# Fitting a nanobody to a helical surface

Let's begin with a tyrosine. It sits on a helix of our target, a carboxymuconolactone decarboxylase-like domain-containing protein, and two of the nanobody's binding loops meet at it.

The target sequence: MSGSDEGSADRLREFTEFRQRMNQRILAEPNQVVRRFFALDTQTYQAGTLDVKTKELLGLVASMVLRCDDCISYHVAQCKEAGVSREEFFETFSVGLVVGGSIVIPHLRRAVDFLDQLESGAQAPAPHAHD

The starting nanobody: QVQLVETGGGLVQPGGSLRLSCTASGFILVISNMNWVRQAPGKGLEWLSGISGRQNLTYYADSVKGRFTISRDNAKNTLYLQMNSLQPDDTAVYFCAKEDRSSDARDFGDRKFIWGQGTQVTVSS

Backbone model:
Amino acid sequence: MSGSDEGSADRLREFTEFRQRMNQRILAEPNQVVRRFFALDTQTYQAGTLDVKTKELLGLVASMVLRCDDCISYHVAQCKEAGVSREEFFETFSVGLVVGGSIVIPHLRRAVDFLDQLESGAQAPAPHAHD
Amino acid sequence: QVQLVETGGGLVQPGGSLRLSCTASGFILVISNMNWVRQAPGKGLEWLSGISGRQNLTYYADSVKGRFTISRDNAKNTLYLQMNSLQPDDTAVYFCAKEDRSSDARDFGDRKFIWGQGTQVTVSS
């Protein structure tokens, strides 16, 4: 989404609601590999030798090169939570562009649109929340 | 400008139930690691329950497992703690806590949290 208001809040809400609903549905299945993978994913992004901010930035750039828009959206949100600045976001985006080439550009547009939505929504005590 | 406001505390008889609410603003609740913590009179903080933002996994301290249930409602931006089978030693101030992921803590005990003001729960006849 660009900066236009028509679909912006709906896409943020849809992303968050779909992710929460489907994660709950997936974890309701009695498959231990899937459950353990979800737990391992959580553990991976906890602070270790690398801090949380660094780990989320690594996940963001990897997701951009893989061109997974939902992964990118989630890591943008987690980077914002971890205190990543707009300047740091754009330096990270530039790494993704140089590594992945021009095929990353459409995903960069979506990532920047999502970041703009997060920055706008974070200023208001609205009922919107992101996943 | 993160804000957390706990409600739902009060006086309840042993064996009773309460549901605590934590209304959140200024951040994305559903992707945040959220916790409930309590402080009994004259004691330190005791972690009770958590819900992970990344995968929505729930965790419980042994002292409350089976009696307490953490949940959240994304549309209402609210975290809940359902407390059943309350006992007098559950008397405490209950806090909702958001993990501050901008901190560099490696262990749970070292992690920094943003707290609400708390809500008093008193279990007595």

Every structure and outcome here is computed, and none has been tested by experiment. Numbering runs sequentially along each chain, without an antibody scheme.

Our tyrosine is target Tyr74. The binder's Ile31 leans on it from CDR1, the first binding loop, and Arg54 does so from CDR2. From CDR3, Lys98 and Arg101 form salt bridges with target Glu81 and Glu56, respectively. Each trial changes the best design so far, which we'll call the incumbent.

## Trial 1: Val30→Ile + Arg54→His

The Val30→Ile + Arg54→His variant is predicted to bind far less tightly than the incumbent, so we keep the start. There, binder Val30 rests against target Thr16 and Gln20, while Arg54 lies against target Tyr45 and Tyr74 and forms salt bridges with Asp41 and Glu56.

The variant has no reliable placement. Histidine is shorter than arginine and mostly neutral, so lost charge pairing is a plausible cause, though we cannot separate the two changes.

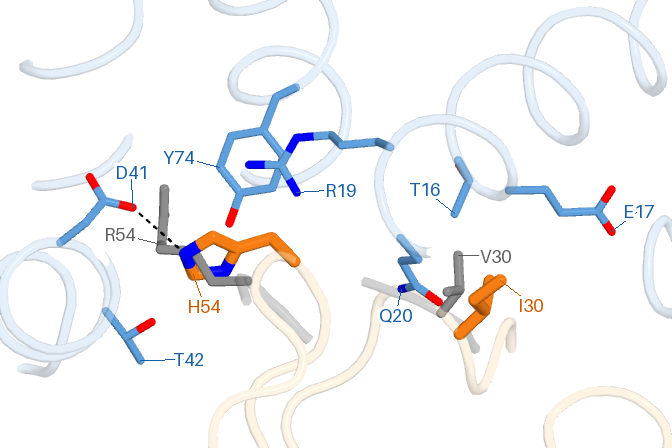
Arg54→His + Val30→Ile, with old side chains in gray, new ones in orange and target residues, including Thr16, Gln20, Asp41 and Tyr74, in blue. The close-ups each come from a single predicted structure, whose polar contacts are dashed; the discussion ignores those that don't recur across predictions.

## Trial 2: Ile31→Tyr + Ser52→Leu

Ile31→Tyr + Ser52→Leu, placed in the incumbent, leaves predicted binding about where it was and is not kept. Binder Ile31 touches target Tyr74 and Ala77 and makes a backbone hydrogen bond to Gln78; the new tyrosine makes one to Gln46 instead. In CDR2, Ser52 grazes target Thr42, whereas leucine meets Phe38 and Ala39. The whole binder sits differently, so a similar outcome need not mean a similar interface.

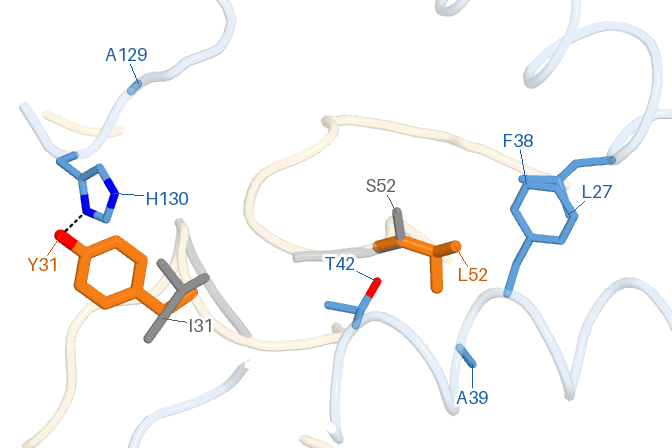
Ile31→Tyr + Ser52→Leu, with the old binder laid onto the new pose, near target Leu27, Phe38, Ala39 and Thr42.

## Trial 3: Ile31→Leu + Arg106→Trp

Now take the binder carrying Ile31→Leu + Arg106→Trp, which underperforms the incumbent in predicted binding and is dropped. Leucine moves the branch point of a side chain that sits against target Tyr74 and Ala77. Tryptophan puts a bulky ring in CDR3, where Arg106 only brushes target Gly48 and Thr49. Either could spoil the fit, and there is no dependable structure to tell us which.

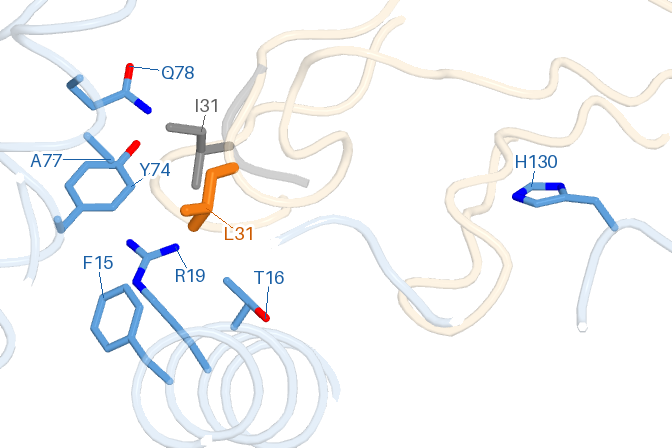
Ile31→Leu among target residues including Phe15, Tyr74, Ala77 and Gln78.

## Trial 4: Ile28→Thr

Taken alone, Ile28→Thr is expected to make binding far weaker than the incumbent's, so isoleucine stays. This CDR1 residue lies against target Leu118, and with threonine the model cannot settle on a placement. Threonine is also branched, but smaller and polar, which suggests that nonpolar bulk matters here.

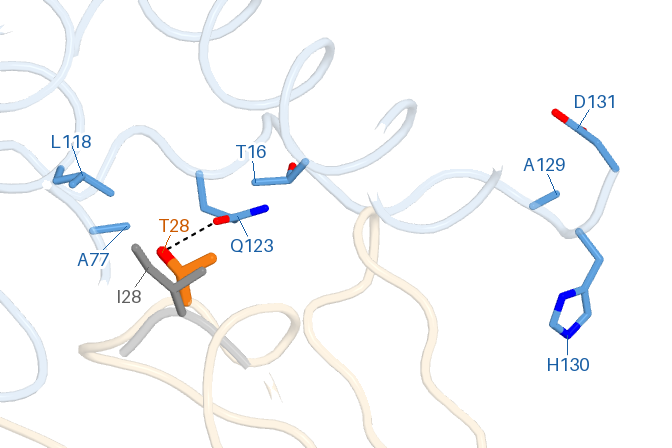
Ile28→Thr with target residues including Thr16, Ala77 and Leu118.

## Trial 5: Gln55→Asn

Gln55→Asn, placed in the incumbent, shifts predicted binding favorably, and we carry it forward. In CDR2, glutamine hydrogen-bonds to target Asn23 and Asp41 and touches Phe38. Asparagine stays against Phe38 but bonds to its backbone and to Thr42, which also gains a bond from binder Ser52.

The shorter amide seems to suit this helix. The gain comes despite three lost contacts: binder Ile28 with target Leu118, binder Ile31 with target Tyr74, and the salt bridge from binder Arg54 to target Asp41.

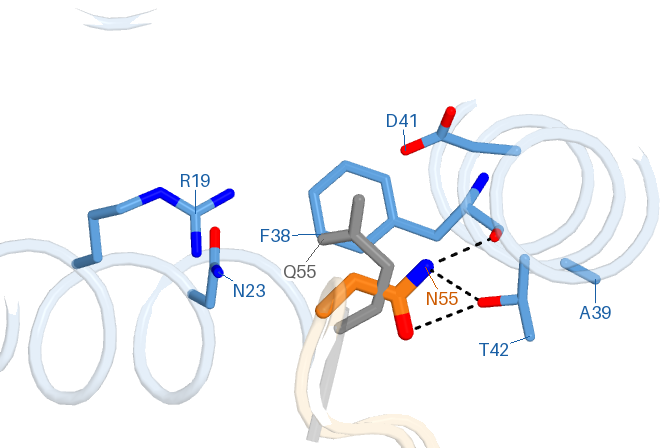
Gln55→Asn beside target Asn23, Phe38, Asp41 and Thr42.

## Trial 6: Ile31→Phe + Asn56→Asp

Consider the binder carrying Ile31→Phe + Asn56→Asp, which outperforms the incumbent in predicted binding and replaces it. Where binder Ile31 rests on target Ala77 alone, phenylalanine also reaches Leu12, Phe15, Thr16 and Leu118, and the backbone bond to Gln78 survives. In CDR2, aspartate turns a glancing contact with target Asn23 into packing and a hydrogen bond.

Elsewhere, binder Ser32 bonds to target Glu81 and binder Arg54 regains its bridge to target Asp41, while a few other contacts lapse. A ring filling a largely hydrophobic patch is an attractive explanation, but the credit belongs to the pair.

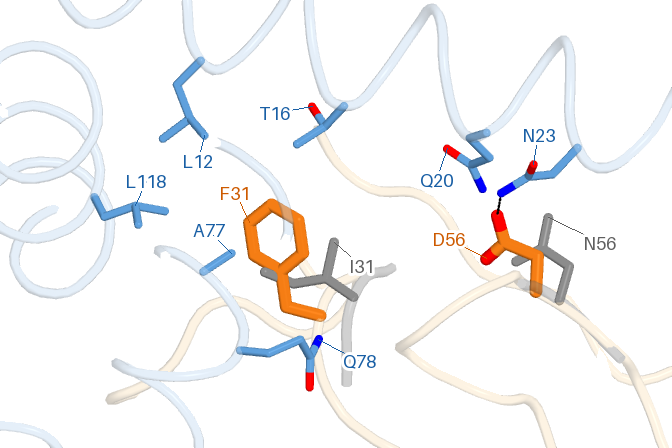
Ile31→Phe + Asn56→Asp with target Leu12, Thr16, Asn23, Ala77 and Leu118.

## Trial 7: Ser52→Leu + Gly53→Trp

The Ser52→Leu + Gly53→Trp variant is modelled as binding far less tightly than the incumbent, and we set it aside. Binder Ser52 skims target Thr42, and Gly53 lies just within reach of target Tyr74 and Gln78. The variant yields no trustworthy pose. Tryptophan may need more room than this spot offers, although leucine could contribute too.

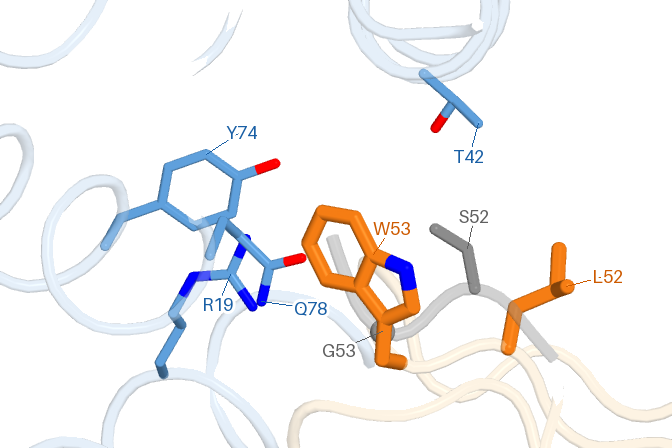
Gly53→Trp + Ser52→Leu near target Arg19, Thr42, Tyr74 and Gln78.

## Trial 8: Arg54→Leu

Arg54→Leu, placed in the incumbent, shifts predicted binding unfavorably, so arginine stays. Leucine still touches target Asp41, Thr42 and Tyr74 and keeps the backbone bond to Arg19. It gives up the salt bridges to Asp41 and Glu56, the hydrogen bonds to Tyr74 and the contact with Tyr45. Hydrophobic packing alone seems a poor match for this acidic part of the target.

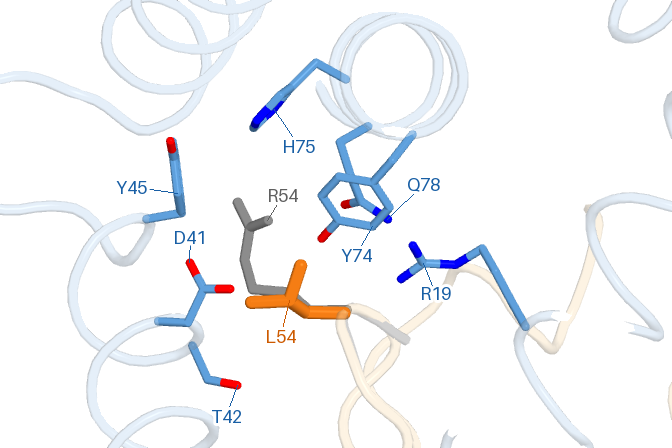
Arg54→Leu among target Arg19, Asp41, Thr42, Tyr45 and Tyr74.

## Trial 9: Arg106→Lys

Here is the binder carrying Arg106→Lys, which roughly matches the incumbent in predicted binding and is not adopted. This CDR3 arginine has no steady partner, while lysine rests on a target loop at Ala47 and Gly48. The charge is unchanged, and the added contact apparently counts for little.

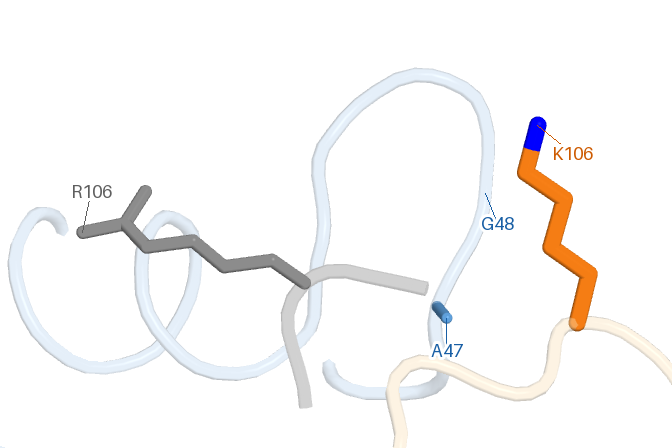
Arg106→Lys, with the old binder laid onto the new pose, beside target Ala47 and Gly48.

## Trial 10: Ser102→Arg

On its own, Ser102→Arg gives a variant expected to bind about as tightly as the incumbent, which we retain. In CDR3, serine brushes target Glu81, Ala82 and Gly83. Arginine settles against Gly83, and binder Ile28 picks up target Leu12. Notice that no salt bridge appears: a nearby glutamate does not guarantee the new charge a partner.

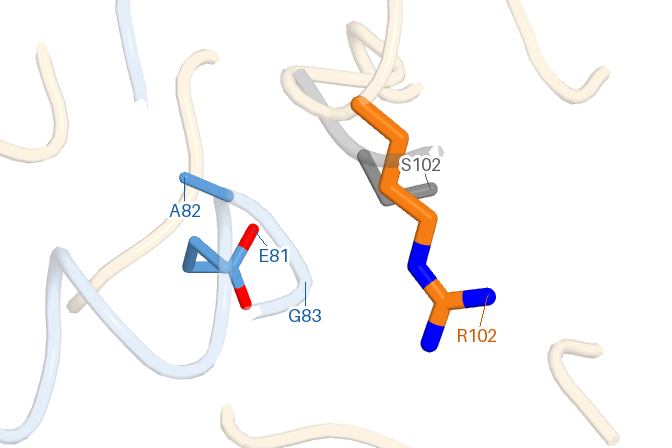
Ser102→Arg beside target Glu81, Ala82 and Gly83.

## Trial 11: Arg54→Ile

Putting Arg54→Ile into the incumbent weakens predicted binding, and again we keep arginine. Like leucine, isoleucine touches target Asp41, Thr42 and Tyr74 but loses both salt bridges and the bonds to Tyr74. A new contact between binder Ile28 and target Leu12 does not compensate. With two hydrophobic shapes falling short, we can infer a preference for reach and positive charge.

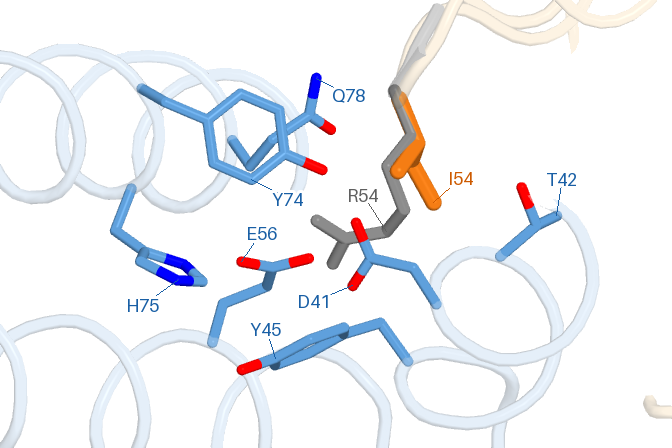
Arg54→Ile among target Asp41, Thr42, Tyr45, Glu56 and Tyr74.

## Trial 12: Ser52→His + Leu57→Phe

Next comes the binder carrying Ser52→His + Leu57→Phe, which trails the incumbent in predicted binding and is dropped. Histidine presses on target Thr42, and phenylalanine meets the same target residues as leucine: Leu27, Phe38 and Ala39. Meanwhile, binder Asp56 loses its hold on target Asn23, and binder Arg54 loses a hydrogen bond to target Tyr74. One or both rings may be nudging CDR2 out of position.

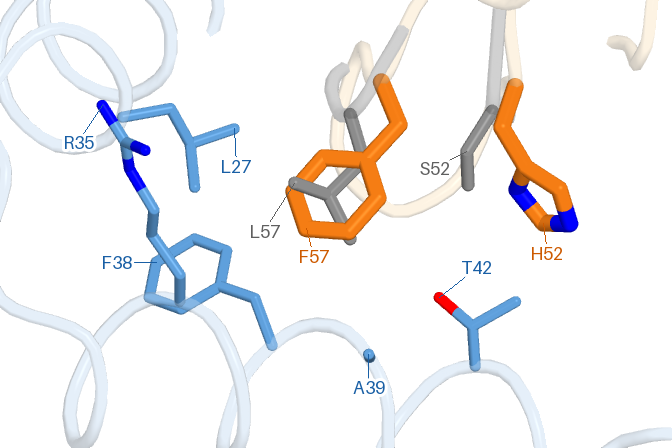
Leu57→Phe + Ser52→His near target Leu27, Phe38, Ala39 and Thr42.

## Trial 13: Ser52→Glu + Gly53→Ala

The Ser52→Glu + Gly53→Ala variant is predicted to bind more tightly than the incumbent and takes its place. Both old residues make only faint contact. Glutamate now lies against target Thr42 and hydrogen-bonds to it, and alanine makes a backbone bond to target Tyr74.

Binder Phe31 also reaches Tyr74, and binder Asn55 bonds to target Asp41, although Arg54 loses several contacts, including its bridge to that aspartate. Glutamate's reach may help, and alanine may steady the loop, but neither is tested alone.

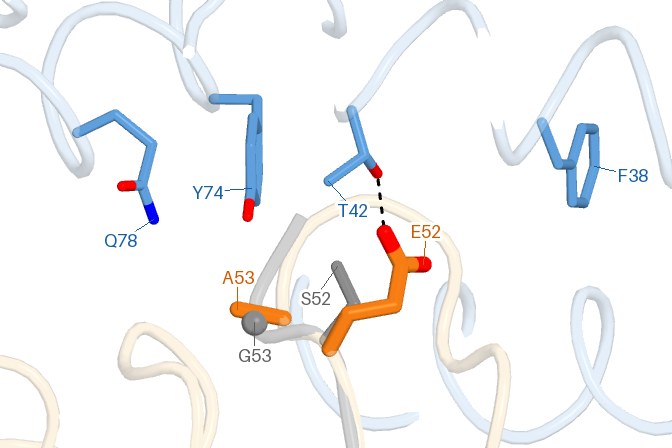
Gly53→Ala + Ser52→Glu with target Phe38, Thr42, Tyr74 and Gln78.

## Trial 14: Ser32→Tyr + Asp56→Gly

Ser32→Tyr + Asp56→Gly, placed in the incumbent, sharply weakens predicted binding and is discarded. In CDR1, tyrosine keeps serine's hydrogen bond to target Glu81 and adds packing, but neighboring Phe31 loses target Leu12, Phe15 and Leu118. Glycine gives up the hold on target Asn23 and only grazes Leu27. A displaced ring, a looser CDR2 or both could be responsible.

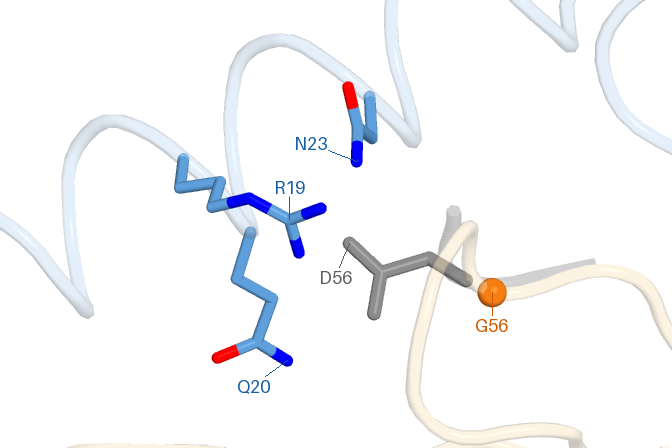
Asp56→Gly near target Arg19, Gln20 and Asn23.

## Trial 15: Gly26→Lys

Take the binder carrying Gly26→Lys, which is about level with the incumbent in predicted binding and is not kept. At this CDR1 position, glycine skims target Ala124 and lysine skims Ala122, both in a loop. Elsewhere, binder Asp104 approaches the like-charged target Asp51, and binder Ser102 leaves target Ala82. Position 26 appears to be peripheral.

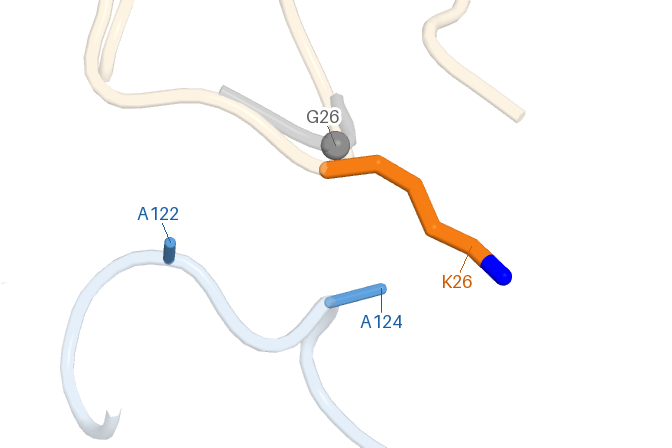
Gly26→Lys beside target Ala122 and Ala124.

## What this target wants

The best design comes from trial 13. It carries Ile31→Phe + Ser52→Glu + Gly53→Ala + Gln55→Asn + Asn56→Asp and is predicted to bind far better than the start, with a confidently modelled interface.

Its sequence: QVQLVETGGGLVQPGGSLRLSCTASGFILVFSNMNWVRQAPGKGLEWLSGIEARNDLTYYADSVKGRFTISRDNAKNTLYLQMNSLQPDDTAVYFCAKEDRSSDARDFGDRKFIWGQGTQVTVSS

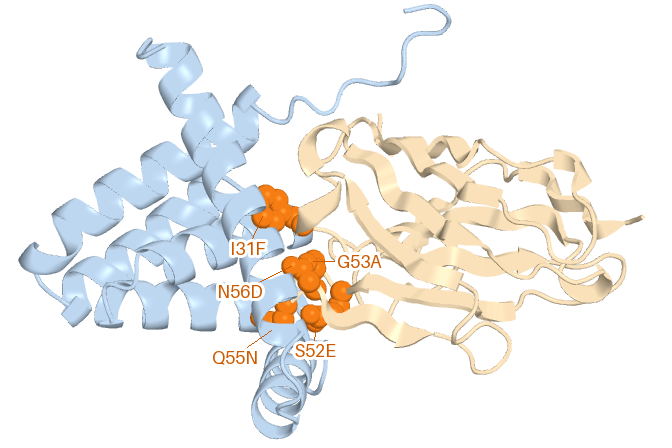
The whole final complex, with the target pale blue, the binder pale orange and side chains that differ from the start as orange spheres.

So we return to target Tyr74 and the loops around it. In CDR1, the predictions favor nonpolar bulk: Ile28 retained, and Phe31 spanning target Leu12, Phe15, Tyr74, Ala77 and Leu118.

In CDR2, they favor the long, positive Arg54, paired with target Glu56, and the short amide of Asn55. Around these, with support only from paired changes, they favor a small residue at 53 and hydrogen-bond acceptors at 52 and 56, facing target Thr42 and Asn23. Binder Leu57 covers target Leu27, Phe38 and Ala39. In CDR3, Lys98 and Arg101 supply salt bridges, although no trial tests them.

The predictions argue against threonine at binder position 28 and uncharged replacements at 54. More tentatively, they discourage large rings at 32, 52, 53 and 57, and glycine at 56. The changes tried at 26, 102 and 106 offer little, so the favored binder concentrates on a close fit between its first two loops and the target's helices.